User: A methionine sits in a loop at this site, flanked by serines. The target is a ubiquitin-like protease family profile domain-containing protein from Pleosporales, and the design is a 73-residue minibinder.

Target: MSTVTELLEDWSIYVIMSLRGANPGFHWGLFVPTNKPQGYVWHATNVGGGWTMEEKITSGIPNSMSLCLAFKVGTVNSSNWDTLRSTLHQVPAEGQPSPNTGEDFSCRTWVEDSLLALHNASIIQLSKAIQTIEEDVLRVAESNRRPVESGTGAAMIWNQTGFTTTST

Starting binder: GLSDEEIEAALRRIPKARLRELARNADDPELSGFFRFIFENDLDITAEEVVRRMSPEVREAFARLLRENPDVQ

The two are predicted to dock like this:
């Protein structure tokens, strides 16, 4: 069995899905390993009493106690790295409904709006409607909730664009 | 008490579902609040980082939790 760190690819762009402590559902974010286990994380958070976007450099994702799924959506390189970061910083994260779907703001809608922004900036190419991607990542992450919650399994890493079962 | 390494090992050994159950059932609001905050809002938390964030009060509460629940040791 390959470790999570071994399966992650430097300079791949991942949607990450993590447990929300005792709560149902998942916390959503984006992750780009740059020198694994180190990489950049972006996510919307409201721990300070209002929504904001956090960008941070961390080595904690591969061995996170909460990570259920990292799903590859594309790659980034030196020619578009700055554009990726500026694009993510321009996605509204202040709690307003999603401009793309009209849904109330959440960590999920921020990630979905961010994926559309990256697609529109030609950094990634989404092969499916965002709602289909949402359904697929939720199903896979939910299938891995119990193993991660119980400490008997590790995060699933999906390095293909589109769903294939690759948890080996 | 317990060393950082002993606490890290306990955090890795105890299933996360059990930690969530113990945090919910704890009669210790600092320990309950600490785990709820960490698990609800942190994508990149490791056992080492959990230990780094523990106050002396939370460390003592966790050690007491382990003593009172020998089945998780």
């Amino acid at each position: 069995m390959s470790t999570v760190t071994e399966l992650l690819e430097d300079w791949s762009i991942y949607v990450i899905m993590s447990l929300r402590g005792a709560n149902p559902g998942f916390h959503w974010g984006l992750f780009v390993p740059t020198n694994k286990p180190q990489g950049y994380v972006w996510h919307a958070t409201n721990v300070g009493g209002g929504w904001t976007m956090e960008e941070k450099i961390t080595s904690g994702i591969p061995n996170s106690m909460s990570l259920c799924l990292a799903f590859k959506v594309g790659t980034v390189n030196s020619s578009n790295w700055d554009t990726l970061r500026s694009t993510l910083h321009q996605v509204p994260a202040e709690g307003q409904p999603s401009p793309n779907t009209g849904e109330d703001f959440s960590c999920r809608t921020w990630v979905e709006d961010s994926l559309l922004a990256l697609h529109n900036a030609s950094i990634i190419q989404l092969s499916k409607a965002i709602q289909t991607i949402e359904e697929d990542v939720l199903r896979v992450a939910e299938s891995n909730r119990r193993p991660v919650e119980s400490g008997t399994g590790a995060a699933m890493i999906w390095n293909q664009t589109g769903f294939t079962t690759t948890s080996t | 008490g317990l060393s950082d390494e002993e606490i890290e090992a306990a955090l890795r050994r105890i299933p996360k579902a059990r930690l969530r159950e113990l945090a919910r059932n704890a009669d210790d609001p600092e320990l309950s609040g600490f785990f709820r905050f960490i698990f609800e809002n942190d994508l990149d938390i490791t056992a080492e980082e959990v230990v780094r964030r523990m106050s002396p009060e939370v460390r003592e509460a966790f050690a007491r939790l382990l003593r009172e629940n020998p089945d998780v040791q």

Binder Asp44 forms a salt bridge with target Lys56, hydrogen-bonds to Thr58 and rests against Gly60 and Ile61. Does D44N help, hurt or do neither?

Expert: All structures and binding outcomes here are computed, not measured. D44N is predicted to hurt, so the start remains the incumbent, the best design so far. The variant has no reliable pose; losing the charge that pairs with Lys56 is a plausible cause.

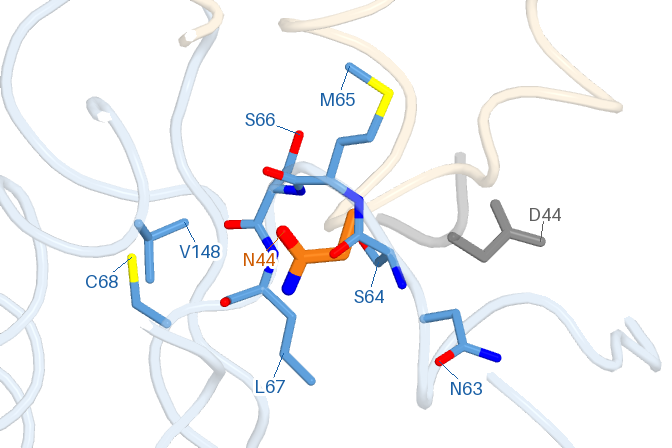
D44N overlaid on the earlier pose near target Ser64 and Met65, with the old side chain gray, the new orange and target residues blue. Only one of the repeated predictions is pictured each time, with dashes for its possible hydrogen bonds; the description keeps to bonds found in a majority of the models.

User: Binder Arg20 pairs with target Glu149 and contacts Gly21 and Ala22. Would R20M be preferred?

Expert: No, predicted binding is similar, and the incumbent stays. The salt bridge may be dispensable, though methionine's placement is uncertain.

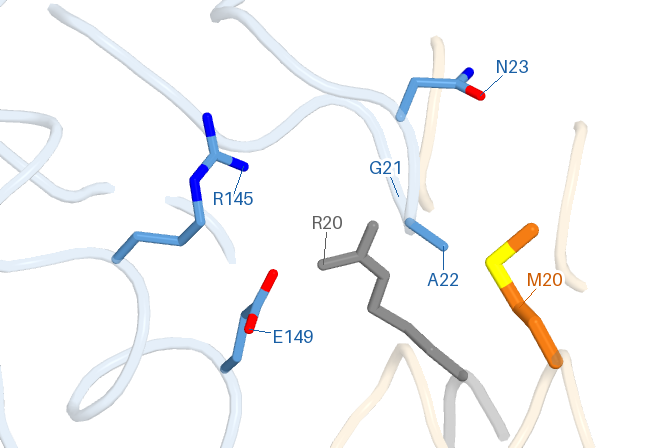
R20M near target Gly21, Ala22 and Glu149.

User: Binder Lys16 touches target Met65, Val148 and Glu149, while binder Glu40 touches target Arg20 and Asn23. Evaluate K16F+E40N+D44E, which also replaces Lys56's partner.

Expert: A worse binder by prediction, with no dependable pose. This step alone cannot assign blame.

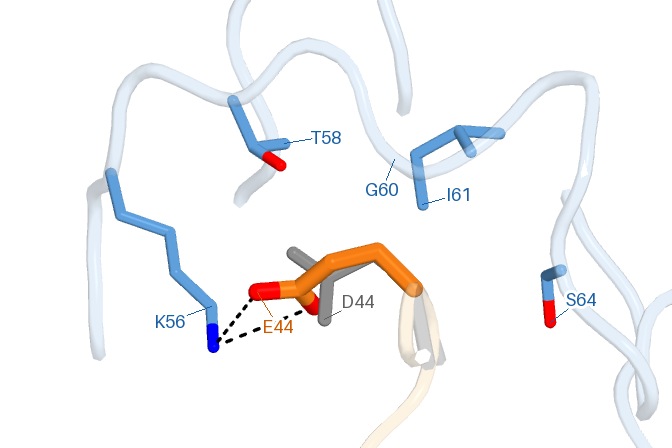
D44E near target Lys56, Thr58 and Ile61.

User: What is expected of E40H, at that contact with target Arg20 and Asn23?

Expert: Predicted binding is about the same, so it is not kept. Histidine finds no stable partner, suggesting that the glutamate's contacts add little.

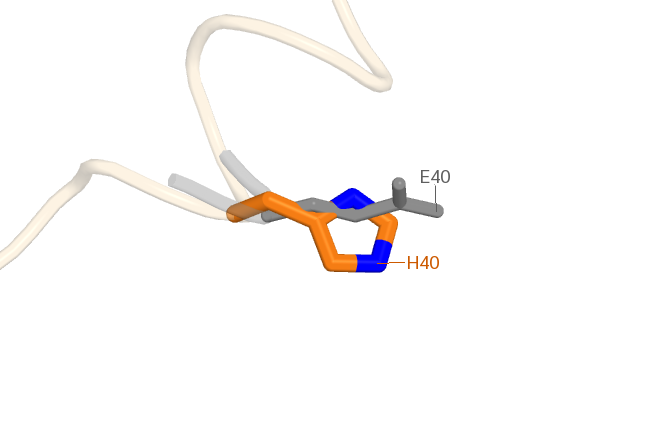
E40H, with the old binder overlaid on the new pose and no target residue close enough to draw.

User: Rate D44E alone, opposite target Lys56 and Thr58.

Expert: It hurts predicted binding, and the pose is uncertain. Since the charge is preserved, aspartate's shorter reach probably matters too.

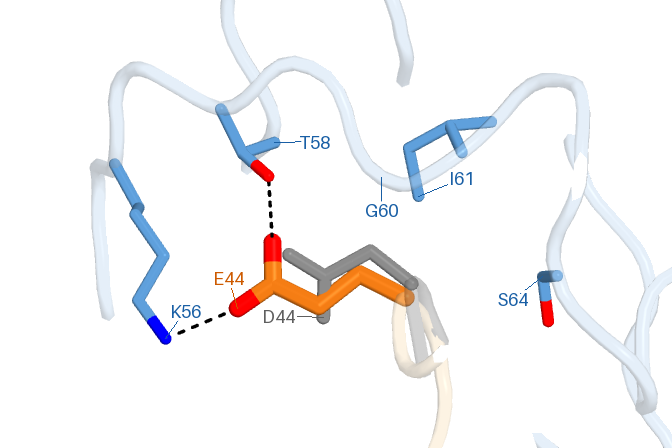
D44E beside target Lys56, Thr58 and Gly60.

User: Binder Ile45 shares a backbone hydrogen bond with target Met65. Would I45K beat the incumbent?

Expert: No, neither is predicted to bind better, so isoleucine stays. A backbone bond could tolerate different side chains, but no trustworthy pose confirms that it survives.

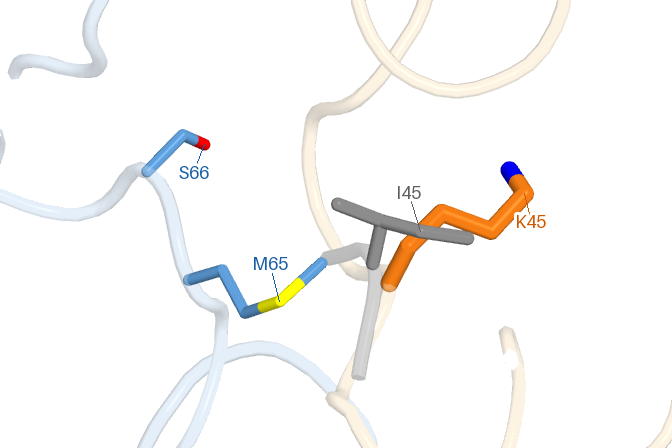
I45K beside target Met65 and Ser66.

User: Binder Asp42 pairs with target Lys56, binder Thr46 meets target Gly60 and Asn63, and binder Ala47 grazes target Met65. Is D42A+T46S+A47P better, worse or equivalent?

Expert: Far better by prediction, and it becomes the incumbent. Ala42 gives up the salt bridge and just brushes target Ser66, Ser46 adds a backbone hydrogen bond to Gly60, and Pro47 settles against Met65. Binder Leu11 also reaches Met65, while binder Lys16 and Ala17 gain hydrogen bonds to target Val148 and Glu149. Proline may stiffen the start of its helix while covering the methionine, but no change is isolated.

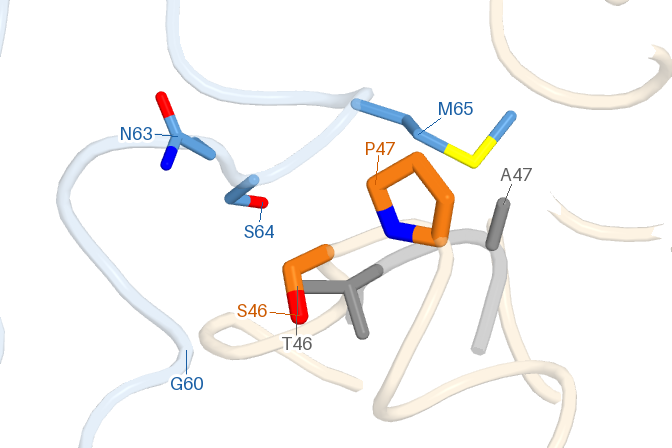
T46S+A47P near target Gly60, Asn63 and Met65.

User: Binder Asp44 still bonds to target Lys56 and Thr58. What should D44L do?

Expert: Predicted binding falls sharply, with no reliable pose. Leucine branches like aspartate but can make neither polar interaction, which likely explains the loss.

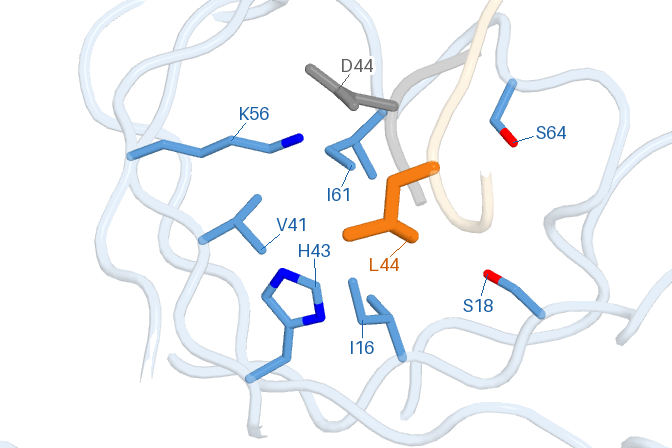
D44L among target Val41, His43, Lys56 and Ile61.

User: Binder Ile45 now bonds through its backbone to target Ser64 and Met65 and leans on Ser66. Does I45V help or hurt?

Expert: It helps in the prediction and is carried forward. Valine keeps both bonds but leaves Ser66, and binder Lys16 and Ala17 lose some hydrogen bonds. These contacts do not explain the gain.

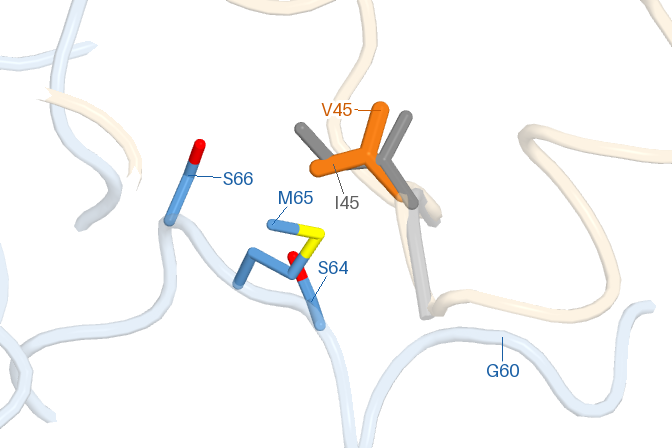
I45V beside target Ser64, Met65 and Ser66.

User: Binder Ala17 bonds to target Glu149, binder Phe39 contacts target Gly21 and Met65, and binder Leu43 nestles against target Ile16, His27 and His43. Would A17R+F39I+L43F be preferred?

Expert: No, the incumbent is predicted to bind far better. Arg17 still bonds to Glu149 and Phe43 additionally reaches target Val41 and Ile61, but Ile39 loses Met65 and the backbone bond to Gly21. Packing against target Arg20, Val47 and Thr58 also goes. Added bulk at 43 or the missing ring at 39 might shift the binder, though the effects cannot be separated.

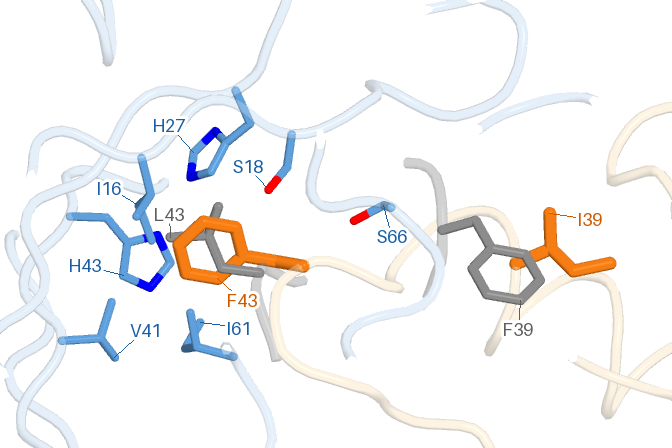
L43F+F39I with target Ile16, His27, Val41 and His43.

User: Binder Glu49 only skims target Thr58 and Gly60. Evaluate E49H.

Expert: A far worse binder, as modelled, although histidine lies against target Ser59 and Gly60 and contacts appear elsewhere. Those gains leave the drop unexplained; losing negative charge near target Lys56 may contribute.

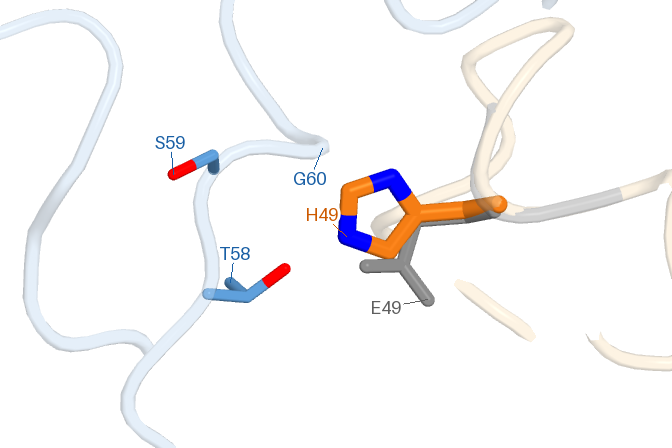
E49H near target Thr58, Ser59 and Gly60.

User: What is expected of D44M, replacing the partner of target Lys56 and Thr58?

Expert: Predicted binding is much weaker, and the pose is unresolved. A flexible hydrophobic chain apparently cannot stand in for the short carboxylate.

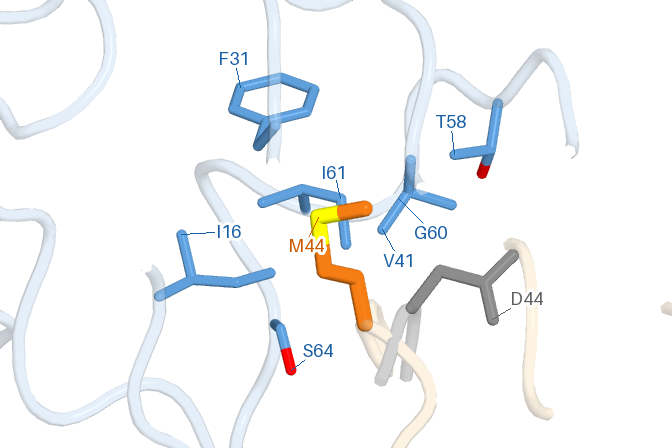
D44M overlaid on the earlier pose near target Thr58, Gly60 and Ile61.

User: Rate F39A+L43T+D44N, where the old residues meet target Met65, Ile16 and Lys56, respectively.

Expert: It greatly hurts predicted binding and leaves no convincing pose. D44N is already unfavorable alone in the starting design, and shrinking two hydrophobic side chains may compound that.

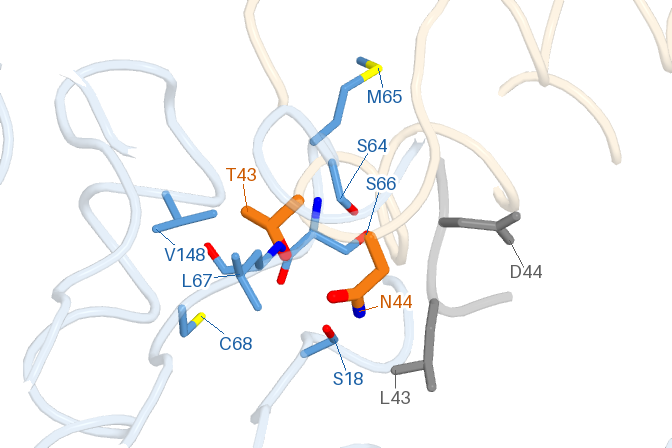
L43T+D44N overlaid on the earlier pose near target Ser18, Ser64 and Met65.

User: Binder Arg20 pairs with target Glu149, binder Ser46 touches target Gly60 and Asn63, and binder Val50 grazes target Met65. Would R20E+S46T+V50I be preferred?

Expert: No, predictions favor the incumbent. Glu20 loses the salt bridge, Thr46 keeps only Gly60, and Ile50 still hardly reaches Met65. Binder Glu49 gains a bridge to target Lys56, but binder Pro15, Asp44 and Pro47 lose packing. Repulsion between Glu20 and Glu149 is one possible cause.

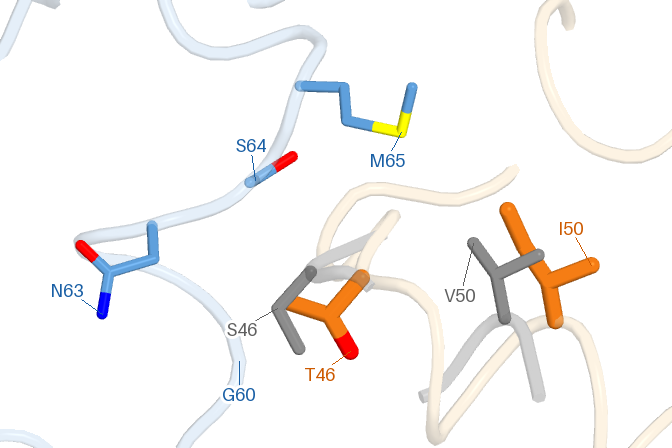
S46T+V50I near target Gly60, Asn63 and Met65.

User: Binder Lys16 now lies against target Met65 and hydrogen-bonds to its backbone. Evaluate K16L.

Expert: A far better predicted binder, and the new incumbent. Leucine stays against Met65 and makes a backbone hydrogen bond with target Glu149, while binder Ala17 and Asp44 gain packing against Glu149 and target Lys56. An uncharged, hydrophobic side chain probably suits the methionine better, avoiding the cost of partly burying a charge.

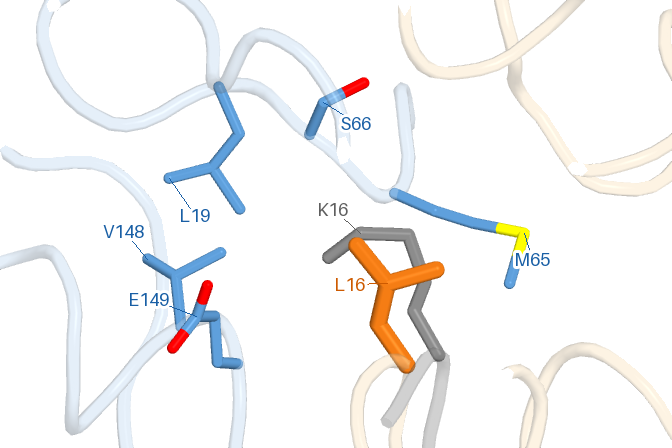
K16L among target Leu19, Met65, Val148 and Glu149.

User: Binder Val45 shares a backbone hydrogen bond with target Met65. What is expected of V45T?

Expert: Binding is predicted to be about the same, so valine stays. Threonine adds hydrogen bonds involving target Gly60, Ser64, Met65 and Ser66, but these may only repay the bonds to water that they replace.

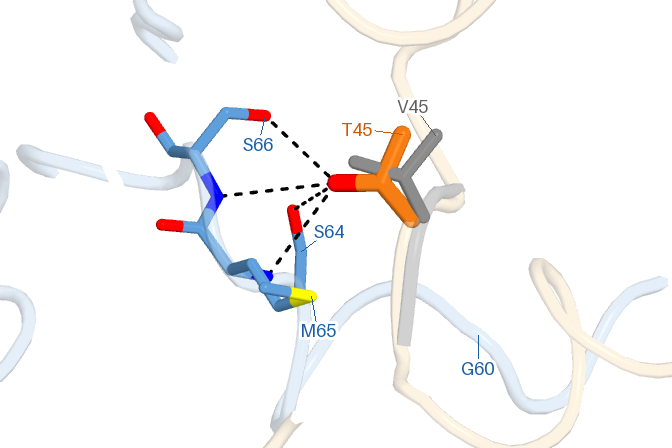
V45T beside target Gly60, Ser64, Met65 and Ser66.

User: Rate E49R, where the glutamate lightly brushes target Thr58 and Gly60.

Expert: It is predicted to hurt and is dropped. Arginine puts positive charge close to target Lys56. Together with E49H, this suggests that an acid is useful here even with little direct contact.

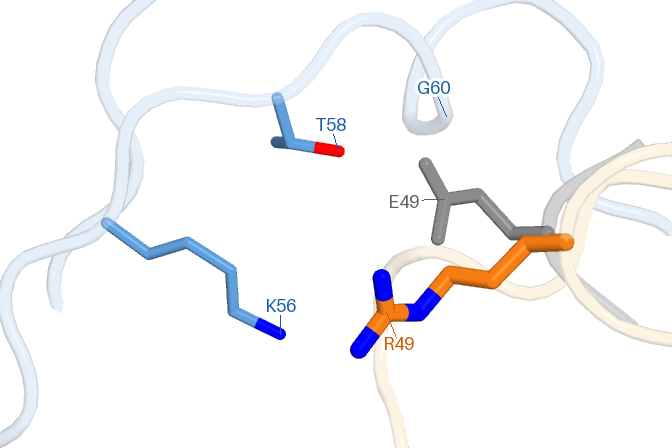
E49R near target Lys56, Thr58 and Gly60.

User: Which design is best overall, and what does this target want?

Expert: The best carries K16L+D42A+I45V+T46S+A47P. It is predicted to bind far better than the start, with a confidently modelled interface.

Final binder: GLSDEEIEAALRRIPLARLRELARNADDPELSGFFRFIFENALDVSPEEVVRRMSPEVREAFARLLRENPDVQ

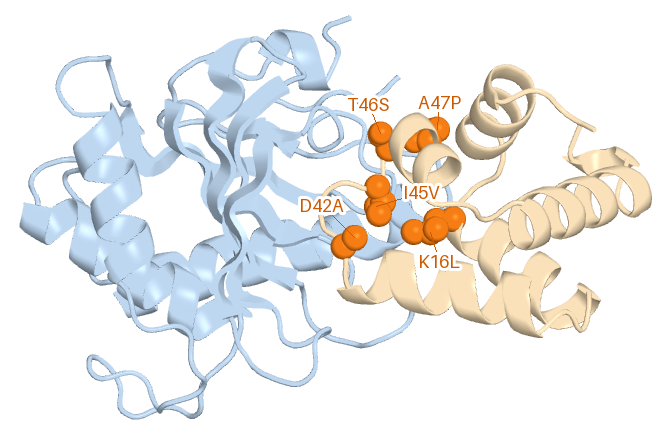
The final complex, with the target pale blue, the binder pale orange and side chains that differ from the start as orange spheres.

The predictions favor hydrophobic cover around target Met65, supplied by binder Leu11, Leu16, Phe39 and Pro47. They also favor aspartate at binder position 44, facing target Lys56 and Thr58; the amide, longer acid and hydrophobic replacements all fare worse. Binder Leu43 fits against target Ile16, His27 and His43, though it and Phe39 are only changed in combinations. Backbone hydrogen bonds to target Gly21, Met65 and Glu149 support this packing.

On the binder, the predictions prefer a small branched residue at 45, glutamate at 49, and Ala42, Ser46 and Pro47 as a set. They argue against restoring lysine at 16 or placing positive charge at 49, and extra contacts do not always improve predicted binding.